A proline lies in the loop just ahead of a leucine-bearing strand in the conserved repeat domain-containing protein of Thiothrix eikelboomii, and this stretch formed part of the site approached by a nanobody. All complexes described here were modeled, and every binding outcome is a prediction, not a measurement.

Target sequence: MLKPILGCLCLFMASVEAMAQPALQLELSQQLDADCQGRQLMTASMAEPGQCIRYQLTLTNLGSTAAESVKLKLPIPKNTLLKQQLSLTAGSINLPAIQLLPATNNTGGESRLEAQLDKLEAQQQVVLQYSVQVL

Starting nanobody: QVQLQESGGGLVQPGGSLRLSCIASGRTLSNSNMGWFRQVPGKERTFVSGISADGLITYYVNSVKGRFTISRDRAKNTVYLQMNSLKPEDTAVYYCAATDPSSRYNYWGQGTQVTVSS

Modelled complex:
Amino acid sequence: MLKPILGCLCLFMASVEAMAQPALQLELSQQLDADCQGRQLMTASMAEPGQCIRYQLTLTNLGSTAAESVKLKLPIPKNTLLKQQLSLTAGSINLPAIQLLPATNNTGGESRLEAQLDKLEAQQQVVLQYSVQVL
Amino acid sequence: QVQLQESGGGLVQPGGSLRLSCIASGRTLSNSNMGWFRQVPGKERTFVSGISADGLITYYVNSVKGRFTISRDRAKNTVYLQMNSLKPEDTAVYYCAATDPSSRYNYWGQGTQVTVSS
């Protein structure tokens, strides 16, 4: 008669405690907007003079606390002009305030579009867009 | 192996400025987010500021916004923290940190002391 009863095996799941912090992730993508009207967006490797490129930005706070004074420095490629200014197109119920600065560099050189969000809450995601026209 | 080394800490009067530097060595951190944390004795290390791997995003804890500026020089594998309008409550050991491929801050420097006192 075999009755070796081994006691209860208690598996303790150790919690991994993450330090309280924001953790921002930006995904930047682009599409061809050949007539600059936003109606037939395409994936393409090149844009010709007169065509537009539409950029979409998905900004996510994967952290456990809010991020403050979130600054974005977004590319405006050489030989392009800003066609459509940066705007929020989707996001959480309480969209953050955004402050925009105009492009500061020349039309033939590298420049950047700068923006600031006052706050991005923990787990909040926002989607932003802008477009440029190829010269 | 990644090594992070901070510099630029010291003693400064209230309202003064310091610039911290963090030099990474041992491998390229081109895919790593970088950040600054600080610790007061007897308290947990807390987040101060972060910058994305590509440098396109910077962000801060509320208590330092408008006073501190994070930046990076990817070619030199260096991250900076410009600290202006320093207050006594900014007194702490400041740590540079970098994320590993799982996006966790897993690489840390040894810390540099910042003391704001008259």

Numbering runs sequentially along each chain, without an antibody scheme. Initially, the nanobody's CDR2 lay along the target strand carrying K71 and K73, while framework residues and CDR3 met the target loop from M19 to P22. Each step made substitutions in the template, the best design up to that point, and was judged against it.

## Step 1: L56I and Y105F

In the binder's CDR2, L56 packed on target L26 and shared a backbone hydrogen bond with target K73; in CDR3, Y105 rested on target Q21. Making L56I and Y105F had a strongly negative predicted effect. No reliable pose emerged, so neither the altered branching nor the missing hydroxyl could be singled out.

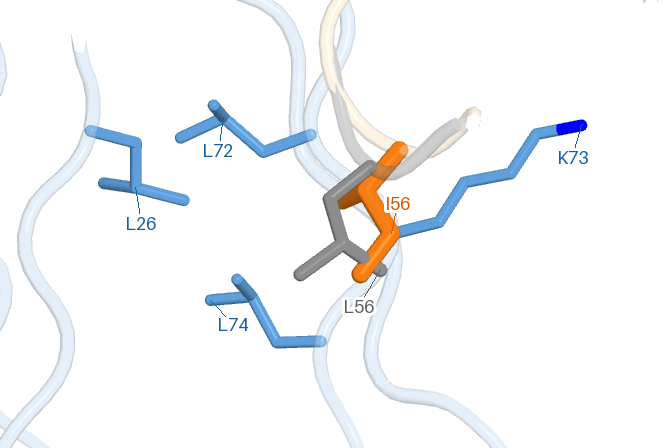
L56I overlaid on the template's pose near target L26 and K73, with the old side chain gray, the new one orange and target residues blue. These views use one predicted model apiece and draw its polar contacts as dashes; the description keeps to bonds found in a majority of the models.

## Step 2: S103G and Y105W

These CDR3 substitutions replaced S103, which had no stable contact, and Y105, which lay against target Q21. The variant outperformed in silico and became the template. W105 kept the packing and hydrogen-bonded to the backbone of target P22, while G103 grazed target A23 and L62. The indole NH plausibly helped, although glycine's flexibility may also have contributed.

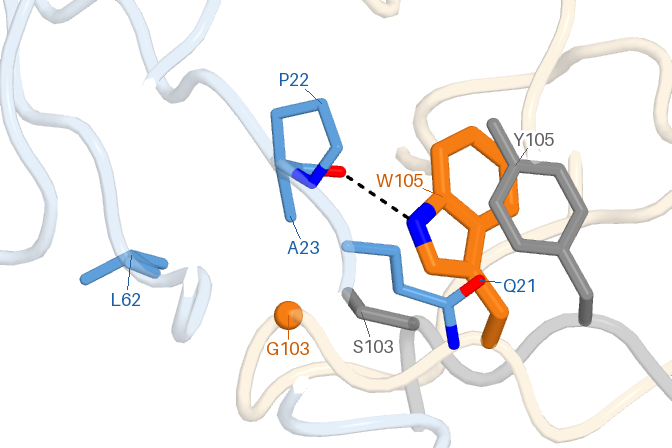
Y105W and S103G beside target Q21, P22, A23 and L62.

## Step 3: N33Y and T58V

Binder N33, in CDR1, hydrogen-bonded to the backbone of target L24, and T58 paired backbones with target K71. With N33Y and T58V, the predicted effect was negative. Y33 packed on L24 and bonded to the target L26 backbone instead, while V58 kept its pairing and added packing on K71. Binder Y59 lost its own bond to L24, suggesting that the added packing did not repay disrupted polar contacts.

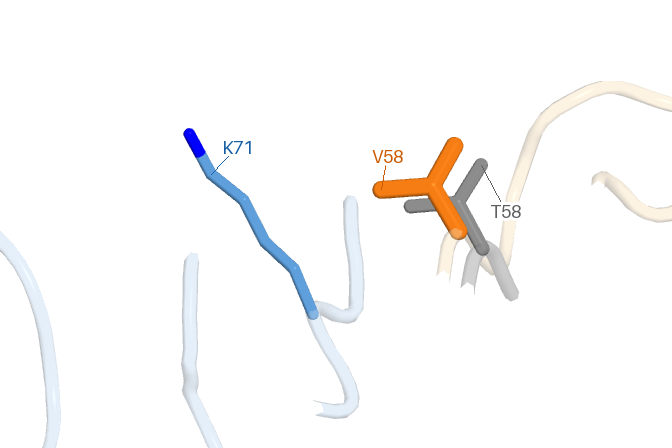
T58V next to target K71.

## Step 4: Y59W and R104I

Binder Y59, in CDR2, packed on target P22, A23, L24 and V70 and hydrogen-bonded to the L24 backbone; R104, in CDR3, brushed target V16 and M19. The Y59W and R104I variant underperformed badly in silico. W59 reached target A67 but lost A23 and the hydrogen bond, and I104 found no lasting partner. A larger ring apparently could not reproduce tyrosine's fit.

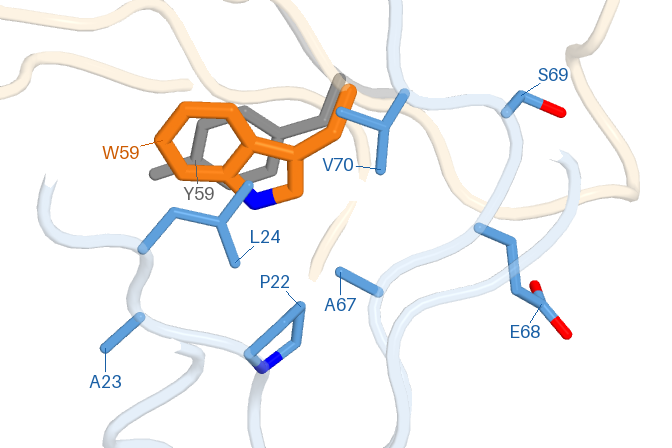
Y59W among target P22, A23, L24, A67 and V70.

## Step 5: Y59F and G103L

Y59F removed the hydroxyl from the binder ring bonded to target L24, and G103L enlarged a residue that skimmed target A23 and L62. The predicted effect was sharply negative. F59 packed much as W59 had, again without the hydrogen bond, while L103 met target Q25 and L62. The missing hydroxyl was a likely cause, though not an isolated one.

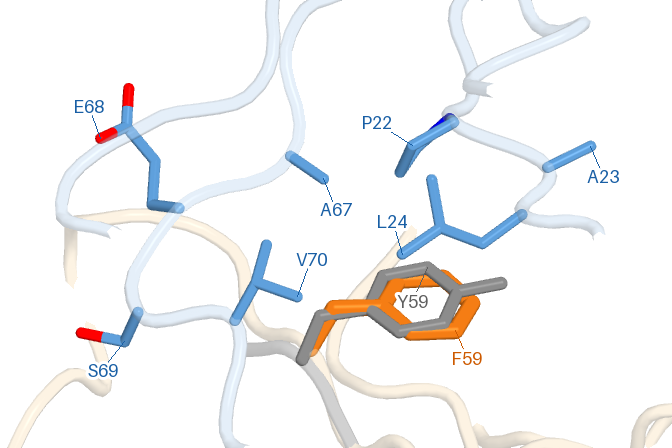
Y59F facing target P22, L24, A67 and V70.

## Step 6: Y59Q and R104F

Y59Q exchanged the ring over target P22 and V70 for an amide, and R104F replaced the arginine near target M19. In silico, the pair underperformed by a wide margin and could not be placed confidently. Glutamine can hydrogen-bond but presumably lacked the necessary packing surface.

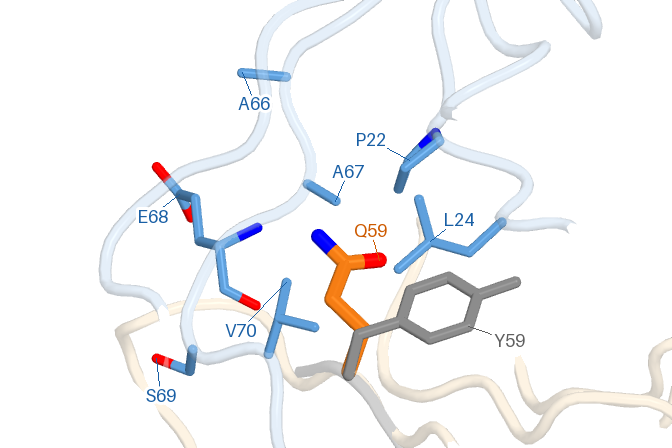
Y59Q superimposed on the template's pose near target P22, L24 and V70.

## Step 7: D54N and W105F

Binder D54, in CDR2, only grazed target L26, whereas W105 engaged target Q21 and P22. D54N with W105F had a large negative predicted effect and left the pose uncertain. Phenylalanine cannot donate a hydrogen bond, and its presence here and in step 1 cast suspicion on it.

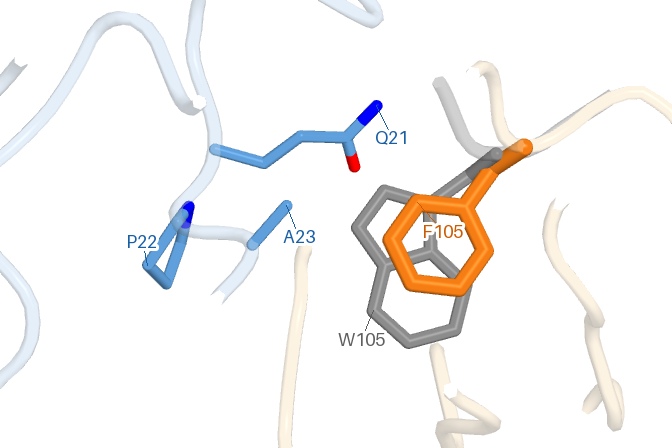
W105F overlaid on the template's pose beside target Q21, P22 and A23.

## Step 8: Y59L and R104Y

Y59L put an aliphatic side chain in place of the ring against target L24, and R104Y altered the light contact with target V16 and M19. This design heavily underperformed in silico, with no dependable pose. Hydrophobicity alone seemed insufficient at binder position 59.

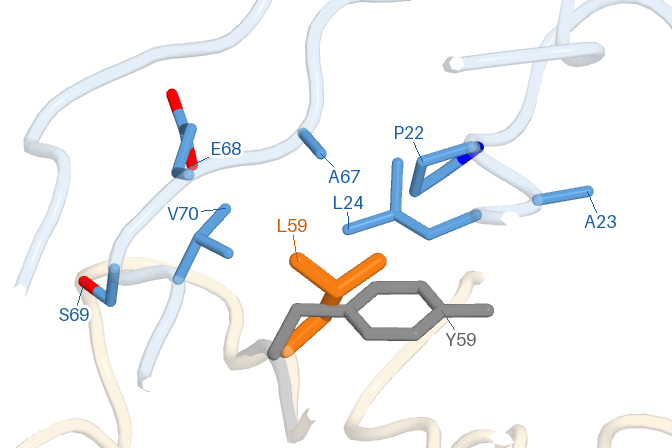
Y59L set onto the template's pose near target P22, L24 and V70.

## Step 9: D54L and Y59K

D54L removed a charge at the edge of target L26, while Y59K introduced one where tyrosine had met target L24 and V70. The predicted effect was strongly negative, and the placement was unresolved. Lysine would probably be costly to bury among these nonpolar groups.

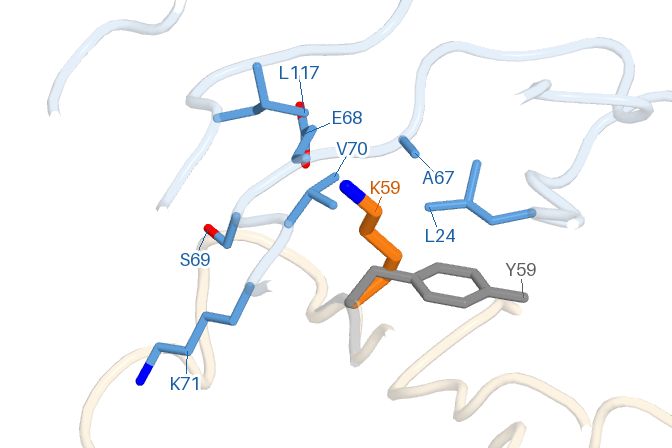
Y59K superimposed on the template's pose near target L24, E68 and V70.

## Step 10: L56D and Y59T

L56D made the binder's contact with target L26 acidic, and Y59T shortened the side chain bonded to target L24. Together they underperformed severely in silico, giving no trustworthy complex. Aspartate suits a leucine partner poorly, and threonine's hydroxyl likely fell short of tyrosine's reach.

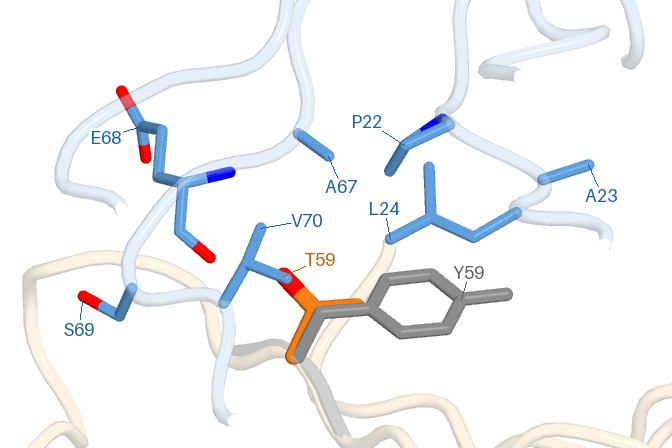
Y59T overlaid on the template's pose near target P22, L24 and V70.

## Step 11: N33V and L56Q

N33V removed the amide bonded to target L24, and L56Q placed an amide where leucine had covered target L26. A steeply negative predicted effect followed, without a settled pose. Either substitution could have mismatched the polarity of its partner.

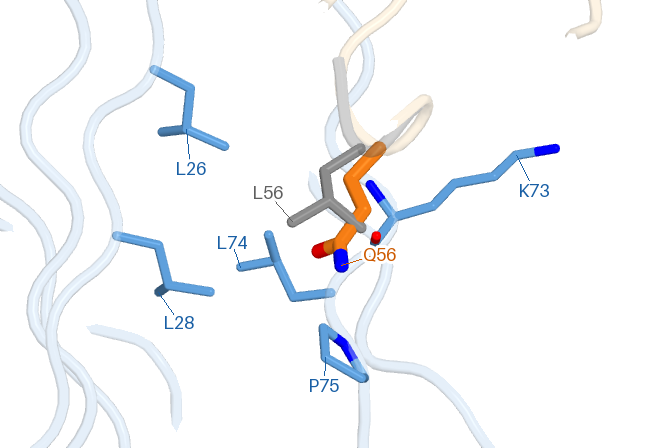
L56Q set onto the template's pose near target L26, K73 and P75.

## Step 12: D54G and Y59M

D54G deleted the side chain bordering target L26, and Y59M replaced the ring packed on target P22 through L24. The variant greatly underperformed in silico, and its position remained uncertain. Methionine offers neither ring nor hydroxyl, which may explain the loss.

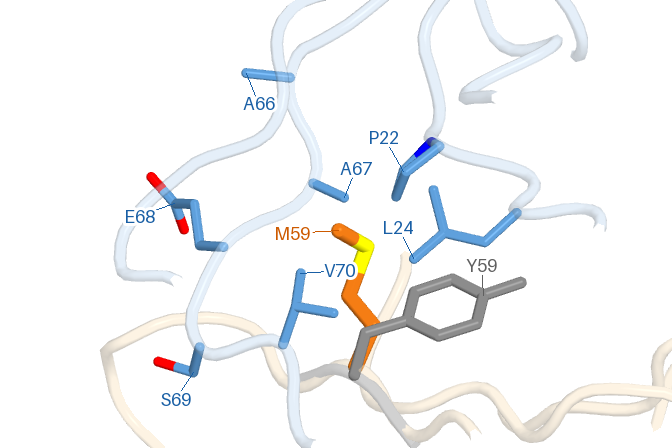
Y59M superimposed on the template's pose near target P22, L24 and V70.

## Step 13: I57Q and G103R

Binder I57, in CDR2, nestled against target L26, L59 and L72, while G103 lay lightly on target A23 and L62. For I57Q with G103R, the predicted effect was strongly negative, and no convincing pose formed. A polar amide seemed ill suited to the leucine cluster, although arginine's role was unresolved.

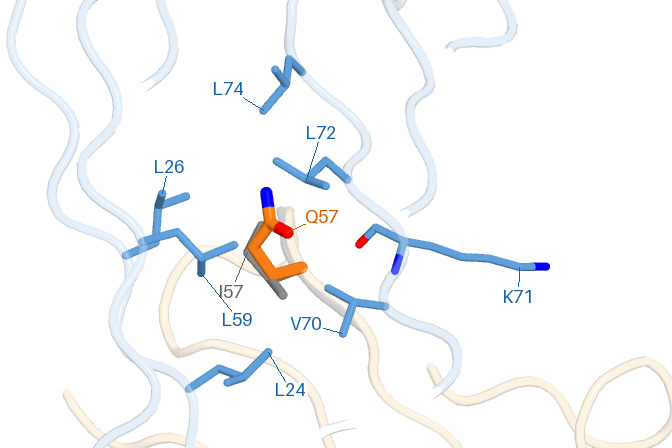
I57Q overlaid on the template's pose near target L26, L59 and L72.

## Step 14: I57Q and T58N

The same substitution at the leucine cluster, I57Q, was combined with T58N, at the residue paired with target K71. This combination also fell far below the template in silico and lacked a reliable pose. The repetition pointed toward glutamine as a shared cause.

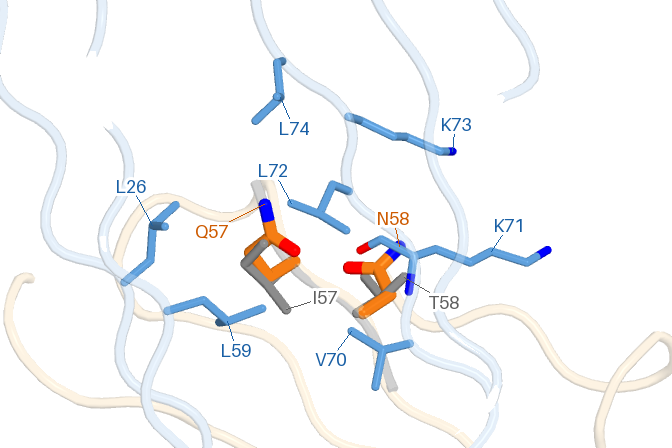
I57Q and T58N set onto the template's pose near target L26, K71 and L72.

## Step 15: I57V and T58E

I57V trimmed the side chain on the target leucines, and T58E added a charge at the residue paired with target K71. The predicted effect was positive, and both were carried into the new template. V57 kept the leucine contacts and added target L24; E58 retained the pairing and formed a salt bridge with target K73. Binder Y60 also gained a backbone bond with target S69. Charge complementarity, a better fit, or both may have been responsible.

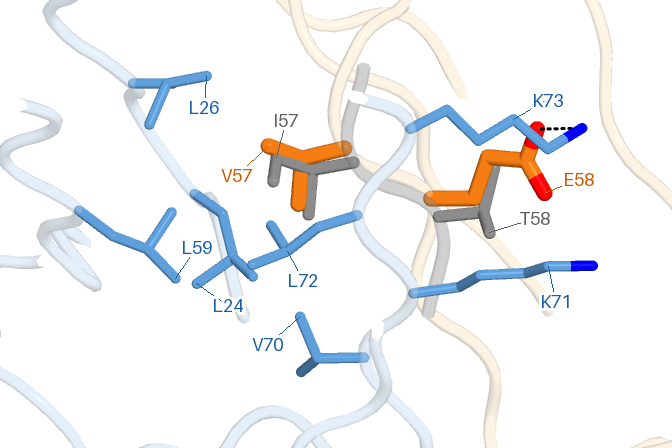
I57V and T58E among target L24, L26, L72, K71 and K73.

## Step 16: E58Y and W105L

E58Y replaced the salt-bridge partner of target K73, and W105L the indole engaging target Q21 and P22. The result underperformed in silico. Y58 kept the backbone pairing and packed on target K71 and K73, but L105 scarcely reached Q21. The salt bridge, the bond to P22 and binder N33's bond to target L24 all disappeared, probably outweighing the new packing.

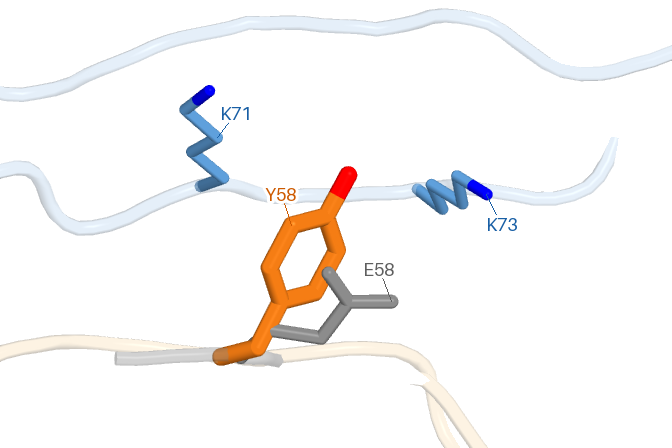
E58Y against target K71 and K73.

## Step 17: S52G and G103R

Binder S52, in CDR2, grazed target L24, as G103 did target A23 and L62. S52G with G103R had an essentially neutral predicted effect, and the template stayed. G52 made no persistent contact, R103 packed on L62, and V57 lost touch with target L24 and L59. Arginine's apparent tolerance here further implicated I57Q in step 13.

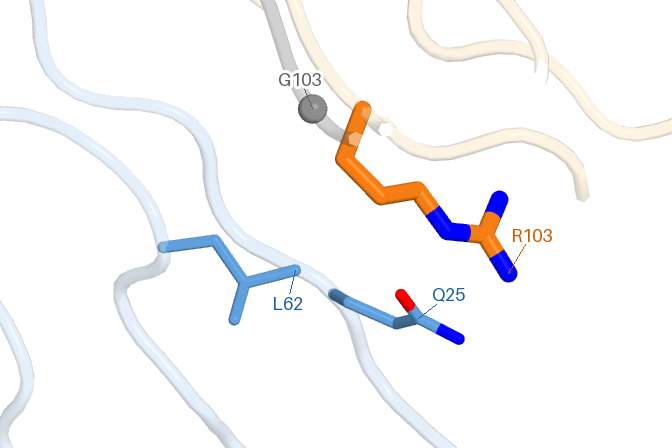
G103R beside target Q25 and L62.

## Step 18: L56F and V57I

L56F enlarged the binder residue on target L26, and V57I restored isoleucine at the leucine cluster. In silico, the variant performed about as well as the template and was not adopted. F56 extended to target L74 and P75, I57 matched valine's contacts, and binder Y60 lost its backbone bond with target E68. Both positions seemed to allow some variation in hydrophobic bulk.

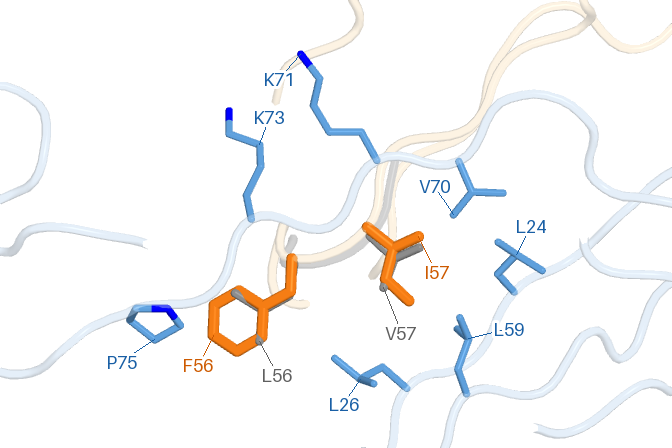
L56F and V57I near target L24, L26, K73 and P75.

## The resulting design and its site

The best design came from step 15 and carried I57V, T58E, S103G and Y105W. It far outperformed the starting nanobody in silico, with a confidently modeled interface.

Final nanobody: QVQLQESGGGLVQPGGSLRLSCIASGRTLSNSNMGWFRQVPGKERTFVSGISADGLVEYYVNSVKGRFTISRDRAKNTVYLQMNSLKPEDTAVYYCAATDPSGRWNYWGQGTQVTVSS

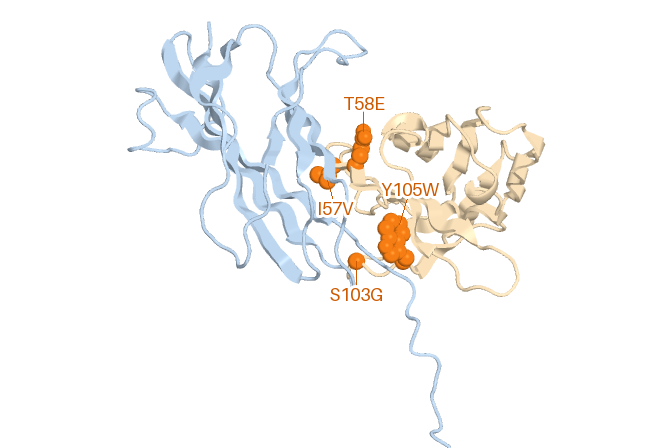
The whole final complex, with the target pale blue, the binder pale orange and side chains differing from the start as orange spheres.

The predictions favored a binder whose residues 56, 58 and 60 paired backbones with target K73, K71 and E68–S69, while framework F37, R45, F47 and W108 covered target M19 and P22. They favored leucine or phenylalanine at binder position 56, valine or isoleucine at 57 against the target leucines, and glutamate at 58 opposite K73. Binder N33, Y59 and W105 supplied hydrogen bonds to the target backbone at L24 and P22, with the two aromatics also providing packing.

Because substitutions came in pairs, these preferences remain inferences. The predictions argued most consistently against replacing binder Y59, and also against polar side chains at 56 or 57 and phenylalanine or leucine at 105. Extra packing generally did not appear to compensate for a lost hydrogen bond or salt bridge.